Client: Which surface of the target does this nanobody cover?

Consultant: A patch of strands and neighbouring loops on a YdhG-like domain-containing protein from Actinomycetes, offering aromatic side chains, polar groups and arginines.

Client: Here is the target: MATVDEFLDSLSPREHRAKLEEILNWVARTWPEMELVVKWNQPMFLHHGTFIIGFSAFPKNIAVAPEPALIDRMRGDIEASGYTTTQRLFRIGWTDPIDYSLLTRIIETQISEKATVTTLWRP

And the starting nanobody, numbered sequentially along its chain: EVQLVESGGGLVQPGGSLTLSCAASGFTFSISMLAWYRQAPGKKRELVAFIFSSGKTTYMDSVKGRFTISRDNAKNSVYLQMNSLRAEDTAVYYCAAFDPELFQLSWGQGTLVTVSS

Consultant: Every structure and binding verdict here is computed rather than measured. Each mutant is built on and compared with the incumbent, the best design so far.

Client: In the binder, CDR1's Met33 rests on target Trp40, while CDR3's Leu102 touches target Arg88 and hydrogen-bonds to it through the backbone. How does M33R/L102E change affinity?

Consultant: It probably lowers it greatly, by prediction. No reliable pose emerges. Either new charge might disrupt nonpolar packing, but their effects can't be separated.

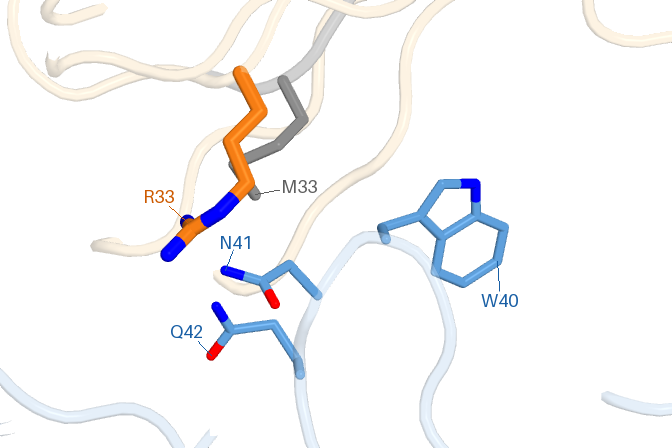
M33R beside target Trp40, Asn41 and Gln42, with the old side chain gray, the new one orange and target residues blue. Only one of the repeated predictions is pictured each time, with dashes for its possible hydrogen bonds; a bond that most other predictions lack is treated as absent in the text.

Client: Binder Phe52, in CDR2, touches target Asn41, and Pro100, in CDR3, touches target Phe58. Is binding worse or better with F52L/P100M?

Consultant: Far worse, as modelled, with no trustworthy placement. Losing either the aromatic face or proline's rigidity could be responsible.

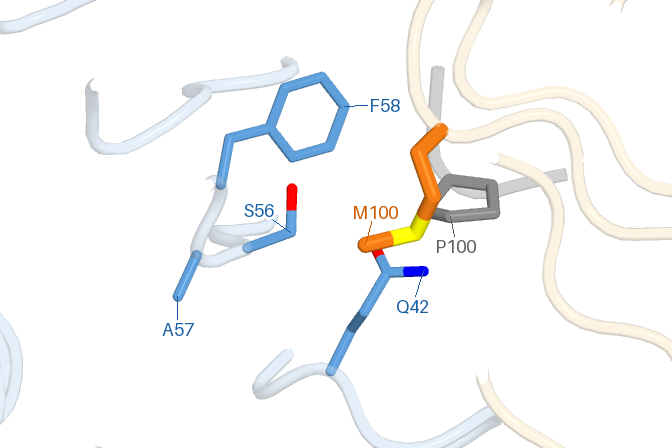
P100M near target Gln42, Ser56 and Phe58.

Client: CDR3's Phe98 lies against target Trp40, Gln42 and Met44. What is your best estimate for F98M?

Consultant: It weakens predicted binding severely and leaves the pose uncertain. Methionine is hydrophobic too, so the ring's flat shape probably matters.

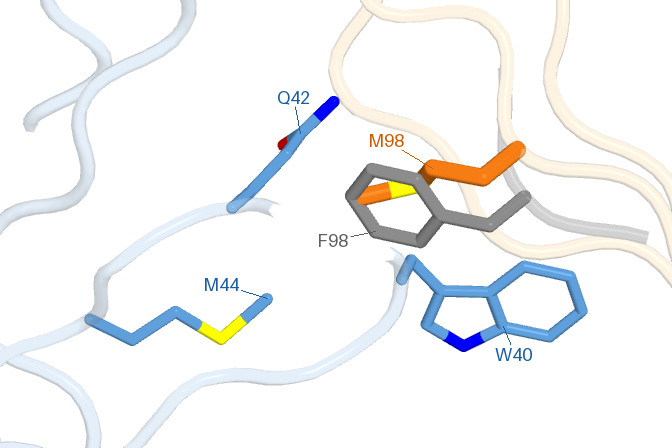
F98M among target Trp40, Gln42 and Met44.

Client: Which direction does binding move with P100E, replacing the proline against target Phe58?

Consultant: Steeply downward, in the prediction. There is no dependable pose to inspect, but glutamate may loosen the loop while putting charge beside an aromatic ring.

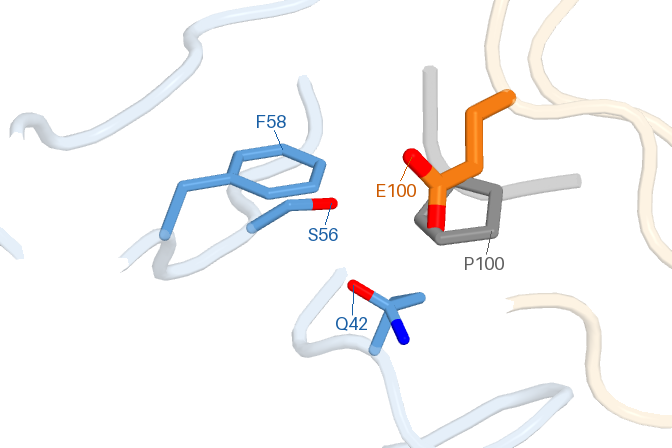
P100E laid onto the incumbent's pose, near target Gln42, Ser56 and Phe58.

Client: Binder Phe52 meets target Asn41, and CDR3's Glu101 leans on target Phe58. How does F52L/E101D change affinity?

Consultant: Expected affinity falls sharply, and the complex is unresolved. Both mutations look conservative, and this pair doesn't reveal which is costly.

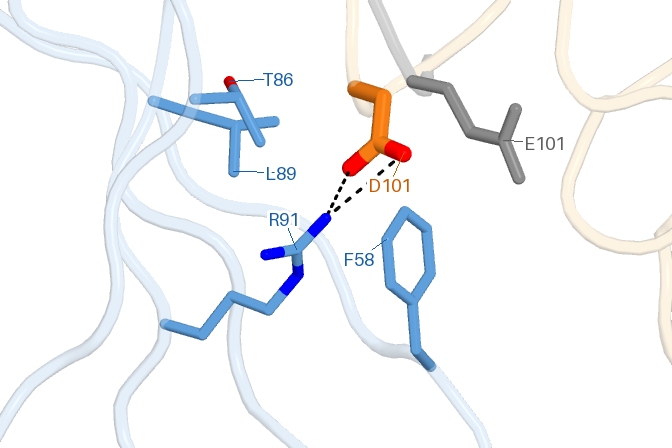
E101D near target Phe58, Leu89 and Arg91.

Client: CDR3's Gln104 touches and hydrogen-bonds to target Arg88. Is binding worse or better with F52Q/Q104R, which also replaces the ring against target Asn41?

Consultant: Neither; predicted binding is about unchanged, so the incumbent stays. Binder Gln52 only grazes Asn41, and binder Arg104 lies against Arg88 despite their like charges. The retained packing may offset some repulsion.

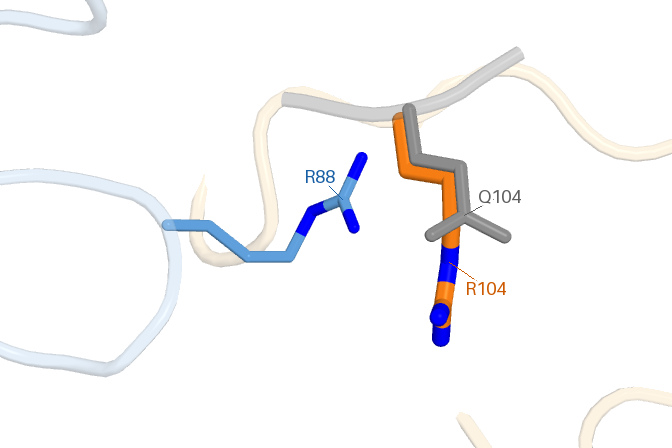
Q104R beside target Arg88.

Client: Binder Phe98 contacts target Trp40, Gln42 and Met44, and binder Glu101 contacts target Phe58. Does F98T/E101Y strengthen, weaken or preserve binding?

Consultant: It weakens it greatly, by this estimate, with no credible pose. Threonine probably can't fill the ring's space, though the bulky tyrosine may contribute.

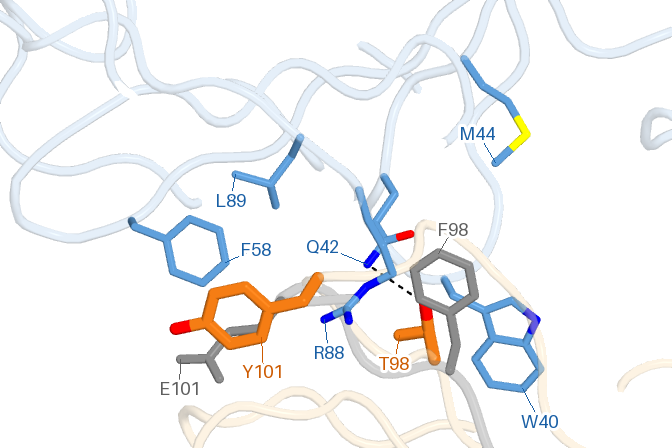
F98T/E101Y with target Trp40, Gln42, Met44 and Phe58.

Client: Which way does binding move with P100M alone, at the contact with target Phe58?

Consultant: Far downward, as computed, and the placement is unreliable. An uncharged replacement fares badly too, suggesting that proline's shape or backbone constraint matters.

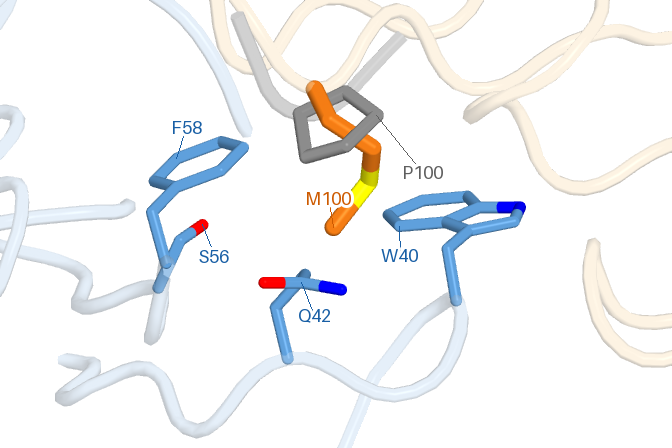
P100M laid onto the incumbent's pose, near target Trp40, Ser56 and Phe58.

Client: How does M33N, replacing the methionine on target Trp40, change affinity?

Consultant: It probably leaves it unchanged, the prediction says, and it isn't carried forward. Asparagine still touches Trp40 and adds a hydrogen bond to its backbone, perhaps compensating for lost hydrophobic surface.

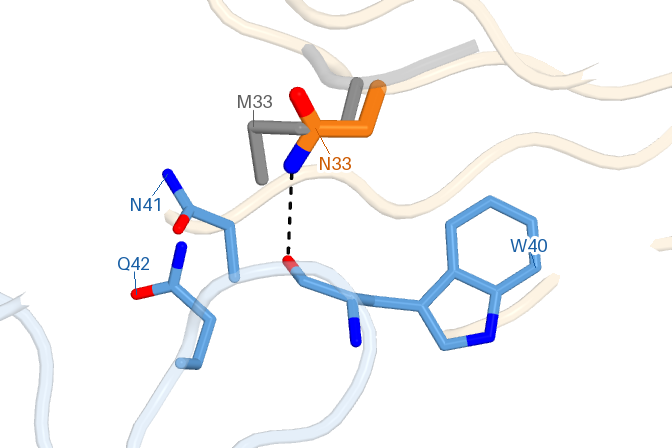
M33N beside target Trp40, Asn41 and Gln42.

Client: Is binding worse or better with F52Q/E101D, at the contacts with target Asn41 and Phe58 respectively?

Consultant: Better, as predicted, and this becomes the incumbent. Binder Gln52 hydrogen-bonds to Asn41, and binder Asp101 keeps the Phe58 contact while forming a salt bridge with target Arg91. Binder Pro100 gains a backbone hydrogen bond to target Ser56. These polar pairings plausibly explain the gain. Neither mutation earns sole credit, but alongside Asp101, glutamine clearly outperforms leucine at 52.

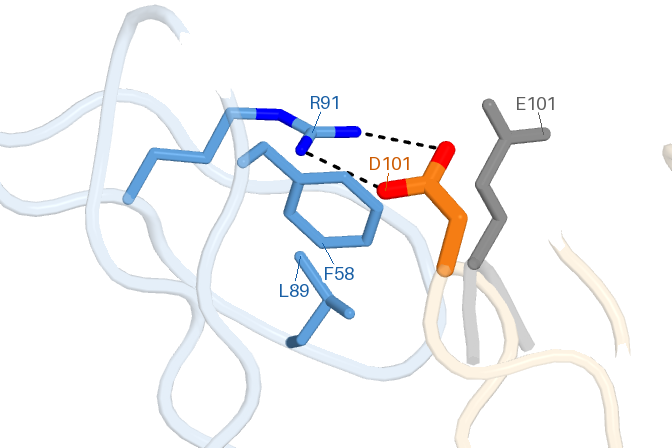
E101D beside target Phe58, Leu89 and Arg91.

Client: CDR2's Phe50 now just brushes target Met1, while binder Asp101 engages target Phe58 and Arg91. What is your estimate for F50I/D101W?

Consultant: Much weaker predicted binding. Binder Ile50 has no consistent contact, Trp101 keeps target Phe58 without the salt bridge, and Leu102 stops packing against target Arg88. The lost charge pair is a likely cause, though isoleucine may share the blame.

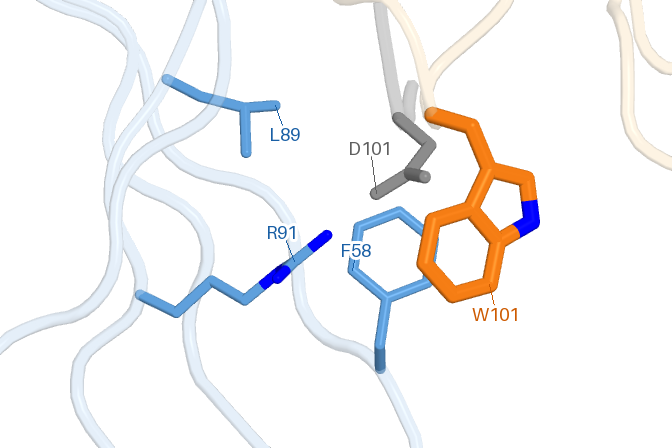
D101W near target Phe58, Leu89 and Arg91.

Client: CDR2's Thr58 hardly reaches target Met1, and binder Phe98 sits against target Trp40, Gln42 and Met44. Which direction does binding move with T58Y/F98V?

Consultant: Sharply downward in the model, with no settled pose. That fits a need for the ring at 98, although the tyrosine's effect isn't isolated.

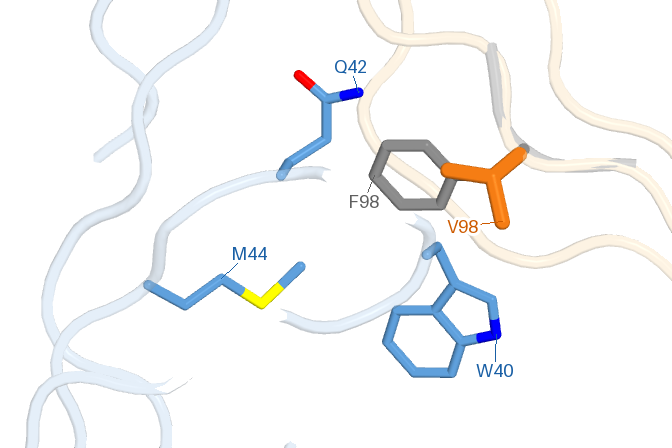
F98V laid onto the incumbent's pose, among target Trp40, Gln42 and Met44.

Client: Binder Asp101 pairs with target Arg91, and binder Leu102 holds target Arg88. How does D101W/L102D change affinity?

Consultant: It lowers expected affinity greatly. Tryptophan touches target Phe58 and Arg91 without a salt bridge, and the new aspartate merely skims target Arg88 and Leu89. Binder Pro100 loses its bond to target Ser56, while binder Phe103 and Gln104 lose packing against target Phe55 and Arg88, suggesting that the loop shifts.

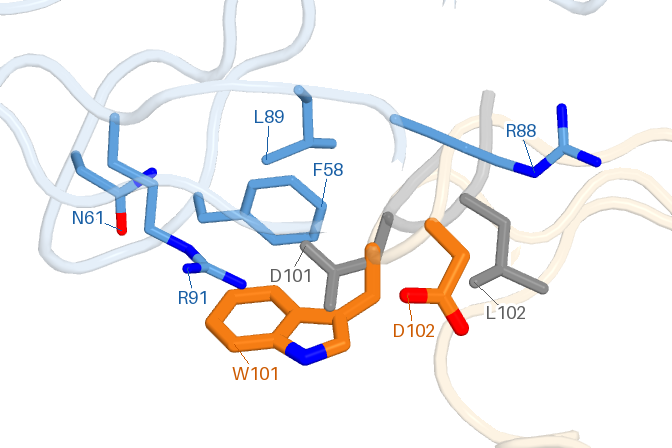
D101W/L102D near target Phe58, Arg88, Leu89 and Arg91.

Client: CDR3's Leu105 rests on target Trp40. Is binding worse or better with L105E?

Consultant: Better, by prediction, making this the incumbent. Glutamate hydrogen-bonds to target Trp40 and Trp121 and lies against the latter. Each tryptophan ring has an NH donor, which probably suits the carboxylate. Binder Phe50 also gains contact with target Asn41, while binder Gln104 loses its hydrogen bond to target Arg88.

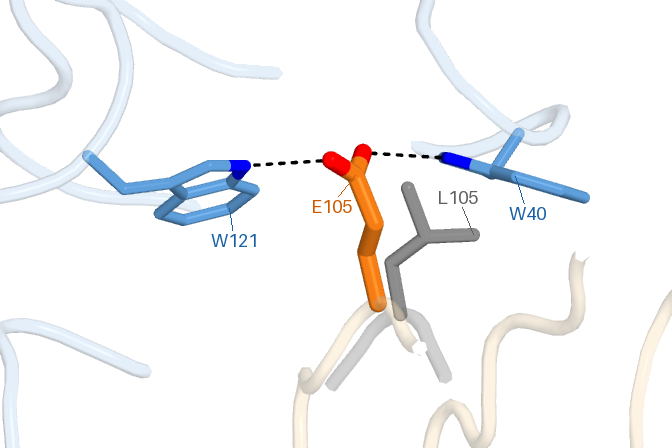
L105E beside target Trp40 and Trp121.

Client: CDR3's Phe103 nestles among target Gln42, Met44, Phe51, Gly54, Phe55 and Ala65. Does F103D strengthen, weaken or preserve binding?

Consultant: It weakens it drastically, by this estimate, leaving no convincing pose. Burying a small charged group in that largely nonpolar pocket is probably costly.

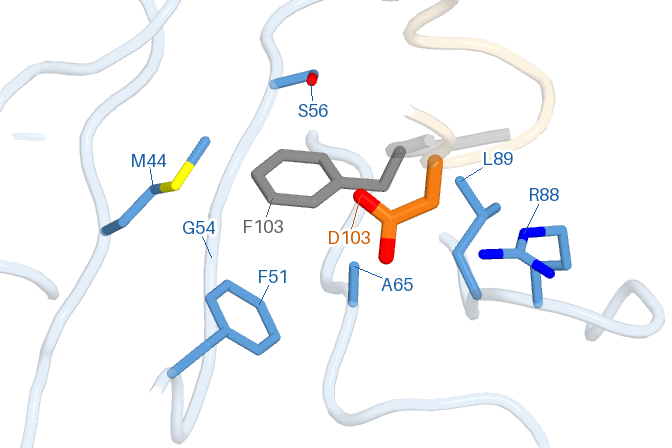
F103D laid onto the incumbent's pose, near target Met44, Phe51, Gly54 and Ala65.

Client: Which way does binding move with F103L, in that same pocket on the strands?

Consultant: Far downward, as computed, again without a reliable pose. Hydrophobicity alone seems insufficient; the pocket probably needs the larger, flat ring.

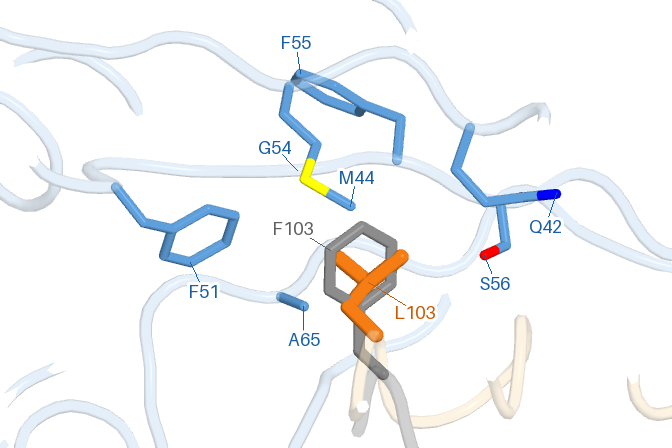
F103L laid onto the incumbent's pose, near target Met44, Phe51, Phe55 and Ala65.

Client: Binder Glu105 hydrogen-bonds to target Trp40 and Trp121. How does E105S change affinity?

Consultant: Predicted affinity drops steeply. Serine touches Trp40 but makes neither bond, probably being too short to bridge the rings. Binder Gln104 regains its bond to target Arg88, but binder Met33 loses contact with target Gln42, and Pro100 its bond to target Ser56.

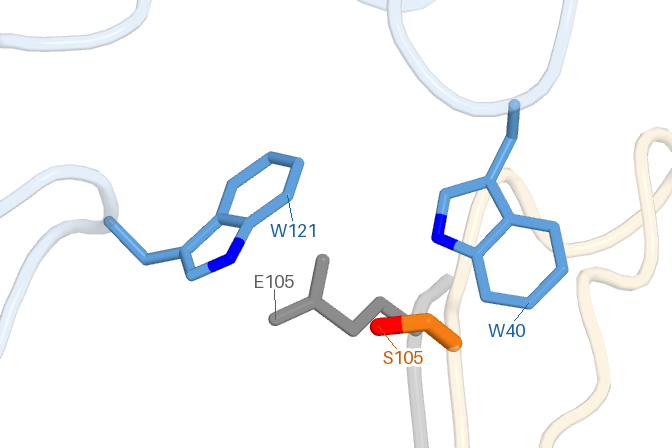
E105S beside target Trp40 and Trp121.

Client: Binder Pro100 engages target Ser56 and Phe58, and binder Phe103 fills the pocket around target Met44. Is binding worse or better with P100E/F103M?

Consultant: Much worse, as modelled, with the placement in doubt. P100E is already damaging alone in the starting design, so this says little about methionine at 103.

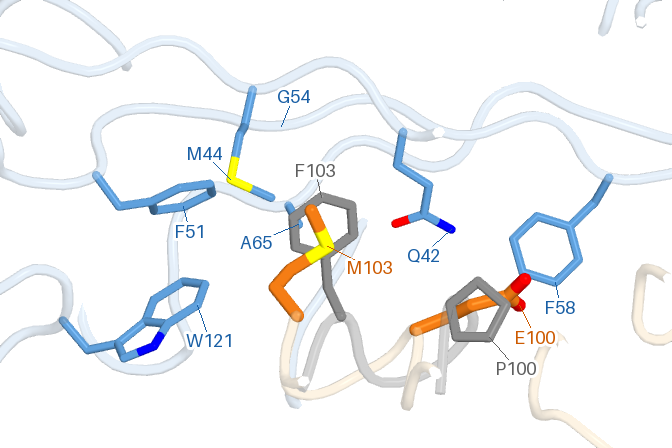
P100E/F103M near target Gln42, Met44, Phe51 and Phe58.

Client: What is your best estimate for P100F, replacing that proline beside target Ser56 and Phe58?

Consultant: It greatly weakens predicted binding, and no dependable complex forms in the model. An aromatic ring apparently can't substitute for proline's compact, constrained shape.

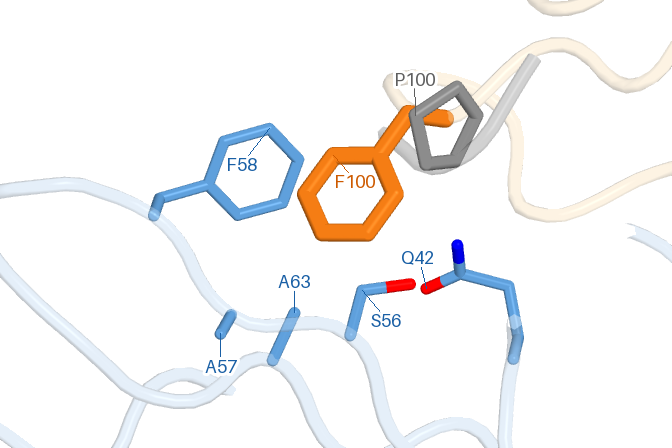
P100F laid onto the incumbent's pose, near target Gln42, Ser56 and Phe58.

Client: Which design comes out best overall?

Consultant: The one carrying F52Q/E101D/L105E, predicted to bind far better than the start, with a confidently modelled interface: EVQLVESGGGLVQPGGSLTLSCAASGFTFSISMLAWYRQAPGKKRELVAFIQSSGKTTYMDSVKGRFTISRDNAKNSVYLQMNSLRAEDTAVYYCAAFDPDLFQESWGQGTLVTVSS

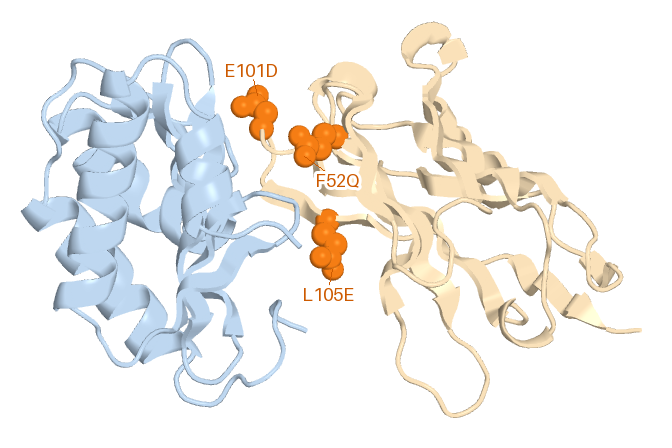
The whole final complex, target pale blue and binder pale orange, with the F52Q/E101D/L105E side chains as orange spheres.

Client: So what does this target want from a binder?

Consultant: The predictions favor an interface carried by CDR3: Phe98 against target Trp40, Gln42 and Met44, Phe103 in the pocket on the strands, and Pro100 beside target Ser56 and Phe58. Around that core they favor well-placed polar partners: Gln52 for target Asn41 together with Asp101 for target Arg91, and Glu105 reaching target Trp40 and Trp121. Binder position 33 tolerates asparagine, and 104 accepts arginine alongside Gln52.

They argue against trading the binder's core rings for smaller or flexible side chains, replacing Pro100, shortening Glu105 to serine, or putting leucine at 52. Aromatics at 101 and acids in place of Leu102, which holds target Arg88, also look unfavorable, though that evidence comes only from paired mutations.